# Designing a nanobody against a zinc-ribbon protein

The target is a zinc-ribbon domain-containing protein from Thiotrichales, and the sequence used here may be just one domain of it.

Target sequence: MQATSSSIKLAMPPCRSCNTERSNEQARFCSNCGASLETRSTYEEIINKDISVLSLTKDRISSIKNNSKIRNIKDILHDLSHKELRSIPQVGEYWAKRIFNLAEEYIS

Its binding site combines a proline-rich loop near the N-terminus with several helices that carry both hydrophobic and charged side chains. The binder is a 116-residue nanobody, with three variable loops (CDR1, CDR2 and CDR3) on a framework.

Starting design: EVQLVESGGGLVQAGGSLRLSCAASGSISTILYMGWYRQAPGKQRVVVASISLGGRTAYSNSVKGRFTISRDNAKNTVYLQMNSLKPEDTAVYYCWLFNLDLESYWGQGTQVTVSS

Predicted complex (target, then binder):
Amino acid sequence: MQATSSSIKLAMPPCRSCNTERSNEQARFCSNCGASLETRSTYEEIINKDISVLSLTKDRISSIKNNSKIRNIKDILHDLSHKELRSIPQVGEYWAKRIFNLAEEYIS
Amino acid sequence: EVQLVESGGGLVQAGGSLRLSCAASGSISTILYMGWYRQAPGKQRVVVASISLGGRTAYSNSVKGRFTISRDNAKNTVYLQMNSLKPEDTAVYYCWLFNLDLESYWGQGTQVTVSS
């Protein structure tokens, strides 16, 4: 038996403070607790930031750009296995995890 | 196409425990958030718990301290450990995810029934 999911396109996650579902895709404030909500365009802007926004040295940033196709936050987060990151000189498992975590923290 | 498969629901007596599982397949985009919603008969679907890619969790007040969400990023699987179950926890529980492409997907749901 093939398992299926119904694809209801809800563009944005629920409120991080109280878990209340957004009233619509453009809601800027939670209808329950009033907390500020990221819009879709704000999320798109954040994930497309250049990796230079991360707390890494200029040398590390240059090495990443010179030795990979990684340019923005989204590129790092797509590299779940850390295969692309670990291919960069002087980036082993520790640094691949650390760089990935910096990108995850930046979008949270 | 993303597919979500829930399991672990059933009938349990008040005070008991259940563990729900949900595996996502077919998705190639990084899953930023996974979580659980529930819908009791005649009620709106509401968020129960969520967990981020980095492991940060959030819970609705009604389940805080009793339910624990966790995820296995390698398996694209989310779990909900439900302890100290109450009749008011009776609902269809839906797995949910939000990915790096800003898309949301829902599972078909699994019934949880808590008898007094």

Residues are numbered sequentially along each chain, not by an antibody scheme. Every structure and effect on binding here is a computed estimate, and none has been measured. Each round mutates the parent, the best design so far, and is compared with it.

## Round 1: A58Y + W96I + F98Y

The binder's Ala58, in CDR2, touches target Asn19. In CDR3, Trp96 rests on target Pro13 and Pro14, and Phe98 on Ala11, Met12 and Pro13. Is binding predicted to be better or worse after these three mutations?

Worse, apparently, so the starting design remains the parent. Tyr58 adds a hydrogen bond to the backbone of target Cys18, but Tyr98 gives up Ala11 and Ile96 makes no steady contact. Thinner cover on the proline-rich loop may be the cost, though no mutation can be singled out.

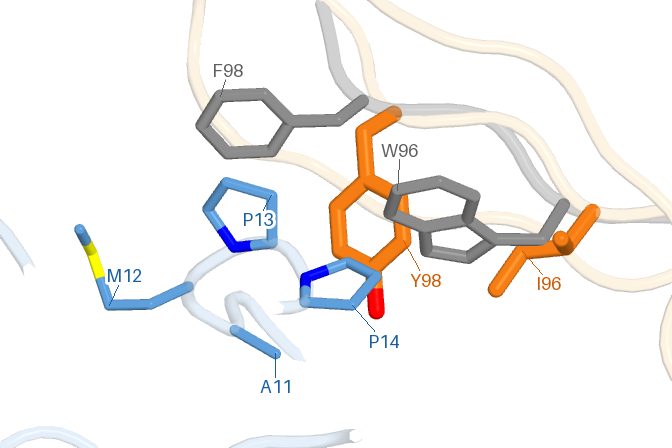
F98Y and W96I beside target Ala11, Met12, Pro13 and Pro14, with old side chains in gray, new ones in orange and target residues in blue. These views use one predicted model apiece and draw its polar contacts as dashes; only those that persist from model to model count as bonds in the text.

## Round 2: L53I

Leu53, in the binder's CDR2, lies against target Phe100 and Glu104. Is it true that isoleucine would leave predicted binding unaffected?

No, it drops, and the parent stays. Ile53 touches the same two residues, so the contacts do not explain the loss.

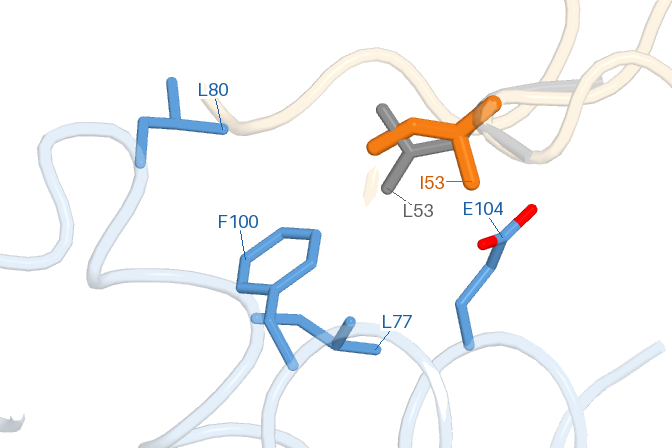
L53I near target Leu77, Leu80, Phe100 and Glu104.

## Round 3: T30V + S50E + L53I

The binder's Thr30, in CDR1, hydrogen-bonds to the backbone of target Leu77 and touches Leu80. In CDR2, Ser50 grazes target Asn19, and Leu53 meets Phe100 and Glu104. With all three mutated, does predicted binding go down?

No, it goes up, and this design becomes the parent. The binder shifts position: Val30 lies against target His78 and Leu80, Ile53 against Leu80 and Phe100, and Glu50 forms a salt bridge with Arg16. Since L53I alone was unfavorable, the gain probably owes something to the other mutations or to the combination.

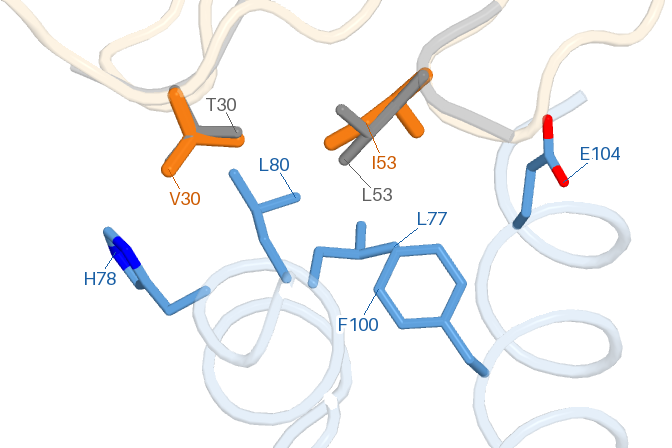
L53I and T30V near target Leu77, His78, Leu80 and Phe100, with the old binder laid onto the new pose.

## Round 4: S104D

Ser104, in the binder's CDR3, touches target Ala11 and hydrogen-bonds to its backbone. Is aspartate expected to be a help, a hindrance or neither?

A large hindrance, and it is discarded. Asp104 forms a salt bridge with target Arg40, but the bond to Ala11 goes and the binder moves, losing contacts with Ile8, Pro14 and His78. The new charge pair seems not to repay that disturbance.

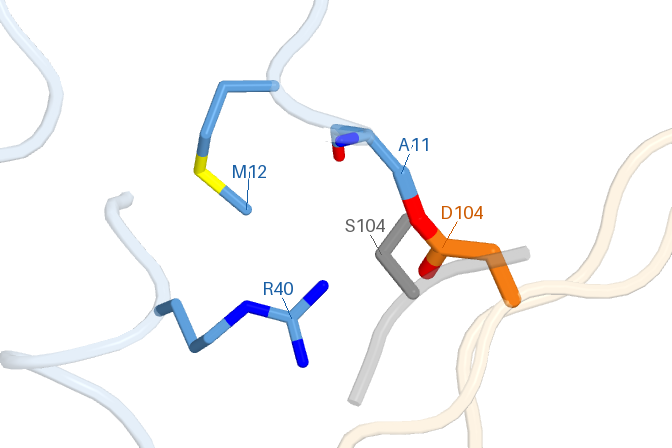
S104D beside target Ala11, Met12 and Arg40.

## Round 5: S104E

Glutamate now replaces the same binder serine, the one bonded to target Ala11. Can this variant out-bind the parent in the prediction?

No, it falls far short, and Ser104 stays. Glu104 touches Ala11 without a hydrogen bond or salt bridge, and the binder shifts, shedding framework contacts with target Ile8, Pro13 and Pro14. This spot may have little room for a larger, charged group.

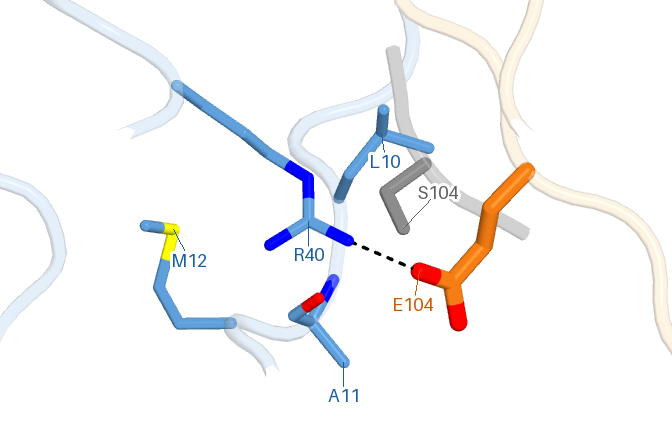
S104E beside target Leu10, Ala11, Met12 and Arg40.

## Round 6: Y33R

In the parent, Tyr33 of CDR1 leans on target Tyr43. Would the modelled binding be better or worse with arginine?

Better, and Y33R is carried forward. Arg33 forms a salt bridge with target Glu38 and a hydrogen bond to Tyr43, while the binder's Trp96 gains contact with Met12. Arginine's long reach and several hydrogen-bond donors suit such partners, and these bonds presumably outweigh the nearby positive charge of target Arg16.

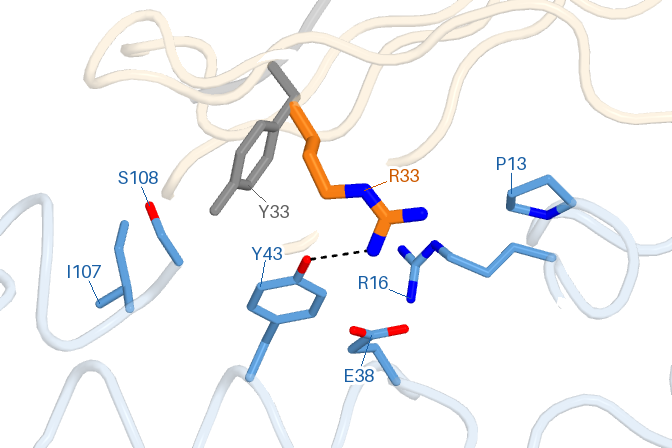
Y33R among target Pro13, Arg16, Glu38 and Tyr43.

## Round 7: S104Y

The binder's Ser104 now only brushes target Ala11, Met12 and Arg40. Is it true that tyrosine here would make no difference to predicted binding?

No, it falls sharply, so the parent is kept. Tyr104 settles against target Ala11 and Pro13, while the binder's Trp96 loses Met12 and Pro13. The ring appears to compete with the tryptophan. Having no charge, it also suggests that size is part of the trouble here.

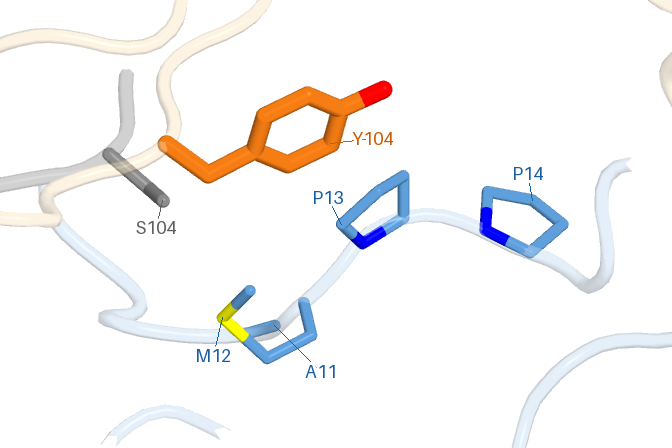
S104Y beside target Ala11, Met12, Pro13 and Pro14.

## Round 8: F98R

Phe98, in the binder's CDR3, sits against target Met12 and Tyr43. If arginine takes its place, is binding expected to go down?

Yes, steeply, and the mutation is dropped. Arg98 keeps both contacts and adds a salt bridge with target Glu38, but the binder's Arg33 loses its bond to Tyr43, Trp96 loses Met12, and Leu100 loses Ile47. A second arginine by Glu38 probably crowds the first and brings charge into a hydrophobic patch.

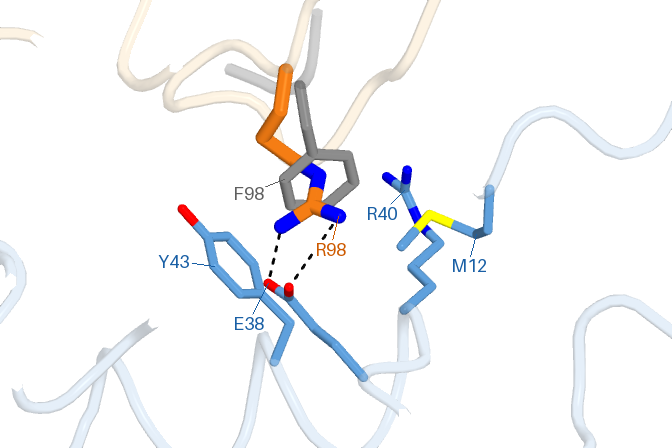
F98R among target Met12, Glu38, Arg40 and Tyr43.

## Round 9: R33F + I53L + F98R

The binder's Arg33 bonds to target Glu38 and Tyr43, Ile53 touches Glu104 and Ile107, and Phe98 meets Met12 and Tyr43. What is the computed verdict on mutating all three: help, hindrance or neither?

A severe hindrance, leaving the parent in place. The binder cannot be reliably positioned, so there are no new contacts to read. F98R was already costly alone, and removing Arg33 evidently does not rescue it in this combination.

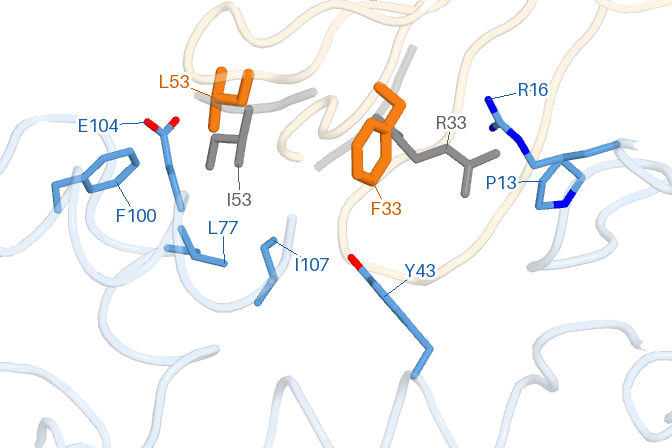
R33F and I53L near target Arg16, Tyr43, Glu104 and Ile107.

## Round 10: F98I

The binder's Phe98, against target Met12 and Tyr43, now becomes isoleucine. Is this variant predicted to out-bind the parent?

Yes, and it becomes the new parent. Ile98 touches the same two residues, so the contacts alone do not account for the gain. A smaller side chain that is still hydrophobic may simply fit the space better.

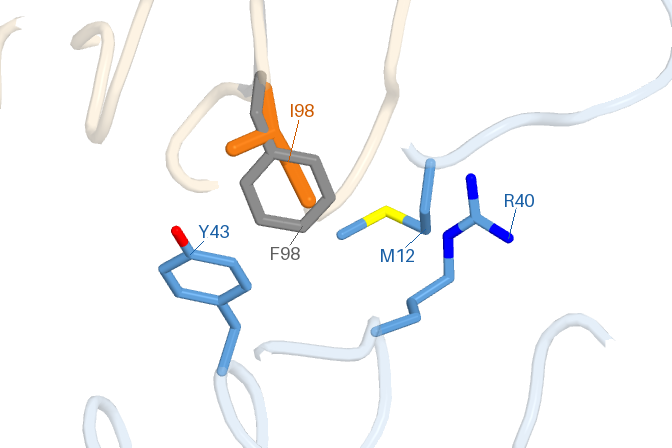
F98I beside target Met12, Arg40 and Tyr43.

## Round 11: E50S

Glu50, in the binder's CDR2, forms a salt bridge with target Arg16. Should we expect better or worse binding on returning to serine?

Worse, so Glu50 stays. Ser50 scarcely reaches Arg16, and the binder's Val47 loses target Pro14. This single mutation isolates the glutamate's value, which likely comes from pairing with Arg16 and perhaps from offsetting the like charge of the binder's Arg33.

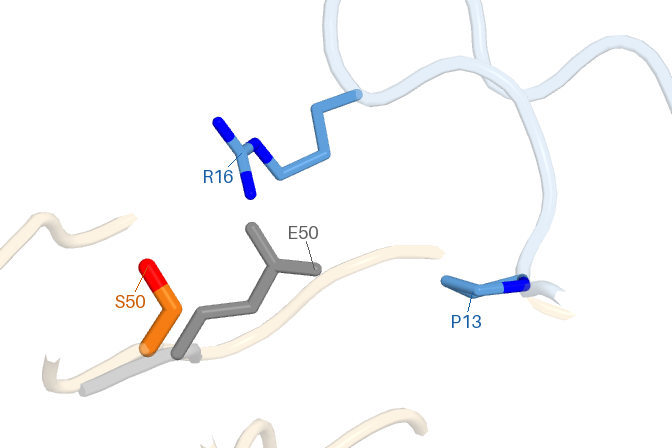
E50S near target Pro13 and Arg16.

## Round 12: L32Q + R56Y + D101R

The binder's Leu32, in CDR1, rests on target Tyr43. Arg56 in CDR2 and Asp101 in CDR3 make only glancing contact with target Ser108 and His78, respectively. Would these mutations leave predicted binding unaffected?

No, it drops greatly, and none is kept. The prediction gives no trustworthy arrangement of the complex. Losing a hydrophobic contact or reversing a charge in CDR3 could be responsible, but the effects cannot be separated.

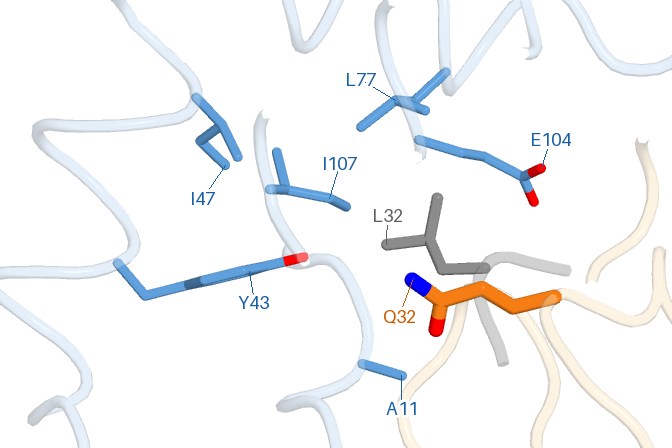
L32Q near target Tyr43, Ile47, Leu77 and Ile107.

## Round 13: L102F

Leu102, in the binder's CDR3, lies along target Arg40, Tyr43, Glu44 and Ile47, and makes a backbone hydrogen bond to Arg40. Does phenylalanine bring predicted binding down?

Yes, it drops, and Leu102 is retained. Phe102 keeps the backbone bond but trades Glu44 and Ile47 for target Met12, Glu38 and Thr39. The binder shifts, and its Arg33 loses the bond to Tyr43. The ring seems to fit this helix less well than leucine does.

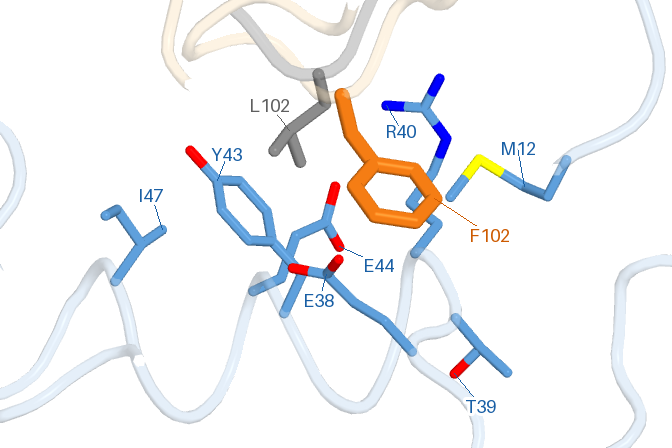
L102F among target Met12, Glu38, Arg40, Tyr43, Glu44 and Ile47.

## Round 14: G54N

Gly54, in the binder's CDR2, hydrogen-bonds through its backbone to target Ser108. Is asparagine a predicted help, a hindrance or neither?

Neither, really, so the parent is unchanged. Asn54 also hydrogen-bonds to Ser108 and adds contact with target Glu104. There appears to be room for a side chain here, but little to gain from this one.

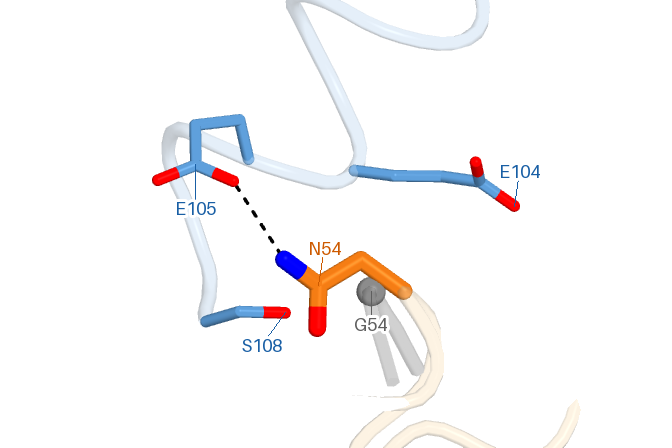
G54N beside target Glu104, Glu105 and Ser108.

## Round 15: L100R + L102G + S104W

In CDR3, Leu100 nestles among target Ile47, Lys74, Leu77 and His78, Leu102 lines the helix from Arg40 to Ile47, and Ser104 skims Ala11 and Arg40. Can the triple mutant beat the parent's predicted binding?

No, it falls far short and is set aside. No dependable binding position emerges. Plausible causes include a positive charge beside target Lys74, the loss of two hydrophobic anchors and extra bulk at binder position 104, but their shares are unknown.

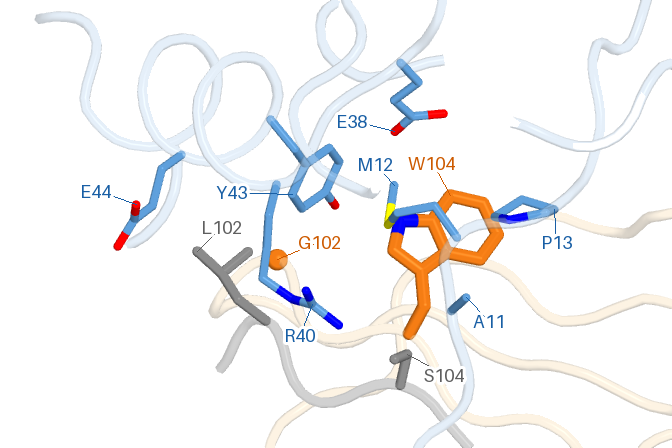
S104W and L102G near target Ala11, Met12, Arg40, Tyr43 and Glu44.

## Round 16: R33F + E50S + I98F

The binder's Arg33 bonds to target Glu38 and Tyr43, Glu50 pairs with Arg16, and Ile98 touches Met12 and Tyr43. Is the computed binding better or worse after these mutations?

Much worse, and the parent stands. The binder shifts, with Phe33 against target Tyr43, Ser50 hardly touching Arg16, and Phe98 adding Pro13. Both salt bridges are gone, and the extra aromatic contact apparently cannot compensate. This agrees with the earlier single mutations favoring Glu50 and Ile98.

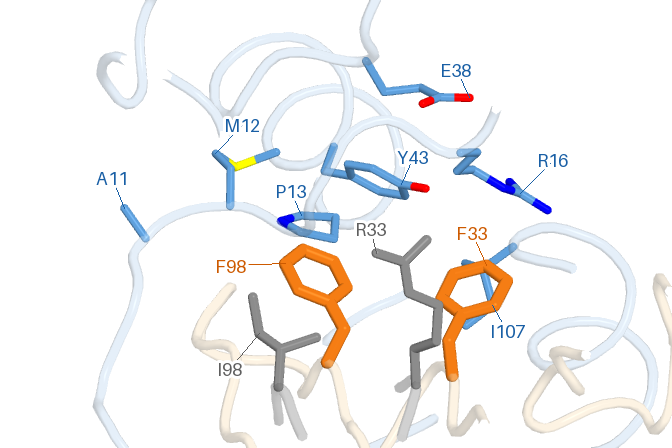
R33F and I98F among target Met12, Pro13, Arg16, Glu38 and Tyr43.

## Round 17: S52K + L100I + S104P

The binder's Ser52, in CDR2, touches target Ser108. Leu100 meets target Ile47, Lys74, Leu77 and His78, while Ser104 lightly contacts Ala11 and Arg40. Is it true that predicted binding would be unaffected?

No, it declines, so these mutations are left behind. Lys52 gains a salt bridge with target Glu38 but sits near the like charge of Arg16. Ile100 loses Ile47, and Pro104 lies against Ala11, Met12 and Arg40. Repulsion and looser packing may both contribute, though neither is isolated.

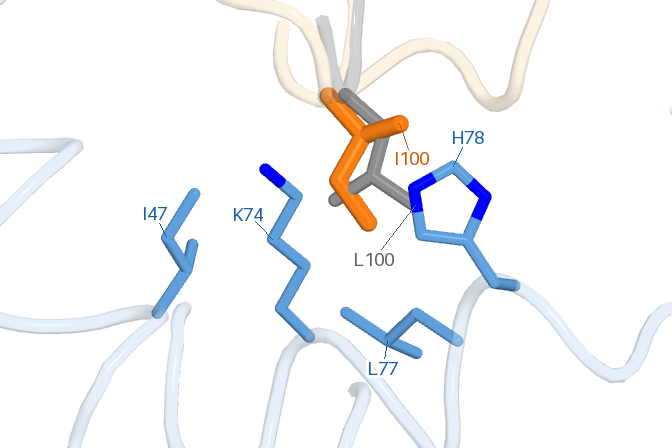
L100I among target Ile47, Lys74, Leu77 and His78.

## Round 18: W96I

The binder's Trp96 covers target Met12 and Pro13 and hydrogen-bonds to the backbone of Ala11. With isoleucine there, does predicted binding go down?

Yes, by a wide margin, and Trp96 stays. The complex can no longer be modelled with confidence. Isoleucine lacks both the broad ring and its hydrogen-bond donor, which probably also explains why it made no steady contact in round 1.

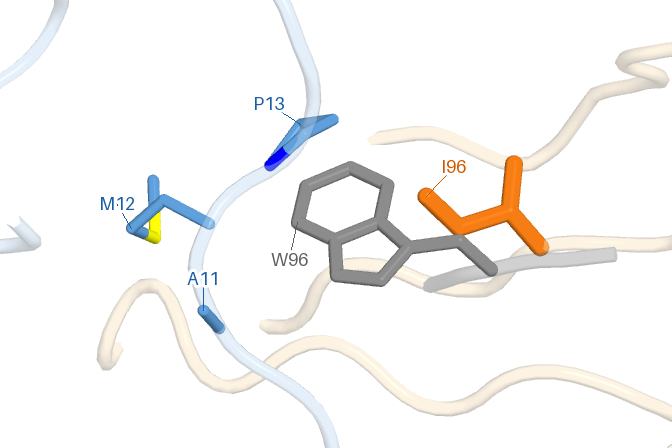
W96I beside target Ala11, Met12 and Pro13.

## The best design

The best design comes from round 10 and carries T30V + Y33R + S50E + L53I + F98I. It is predicted to bind far better than the starting design, with a confidently modelled interface.

Final sequence: EVQLVESGGGLVQAGGSLRLSCAASGSISVILRMGWYRQAPGKQRVVVAEISIGGRTAYSNSVKGRFTISRDNAKNTVYLQMNSLKPEDTAVYYCWLINLDLESYWGQGTQVTVSS

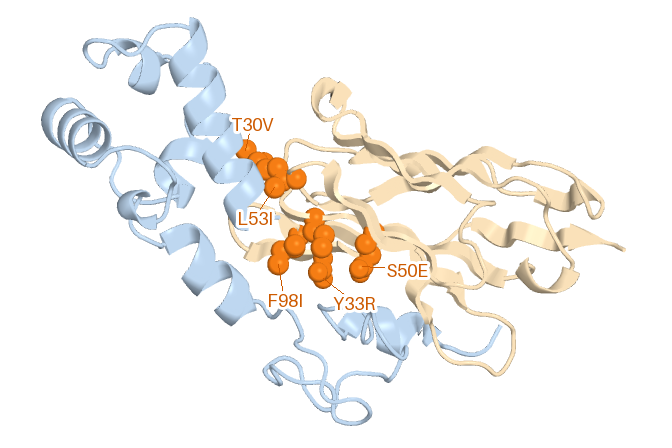
The whole final complex, with the target in pale blue, the binder in pale orange and the side chains that differ from the start as orange spheres.

## What this target wants from a binder

The predictions favor a hydrophobic CDR3 of the right shape: tryptophan at binder position 96 against target Ala11 to Pro13, isoleucine at 98 against Met12 and Tyr43, and leucines at 100 and 102 along the helices. Beside these they favor two charge pairs, binder Arg33 with target Glu38 and binder Glu50 with target Arg16. The binder's Val30 and Ile53 add hydrophobic contacts, though neither is shown to help alone, and position 54 accepts glycine or asparagine.

The predictions argue against shrinking the binder's Trp96 to isoleucine, placing arginine at 98 or phenylalanine at 102, and replacing the small Ser104 with an acidic or bulky residue. A new salt bridge is not enough in itself: the favored designs gain theirs while keeping the hydrophobic center of the interface in contact.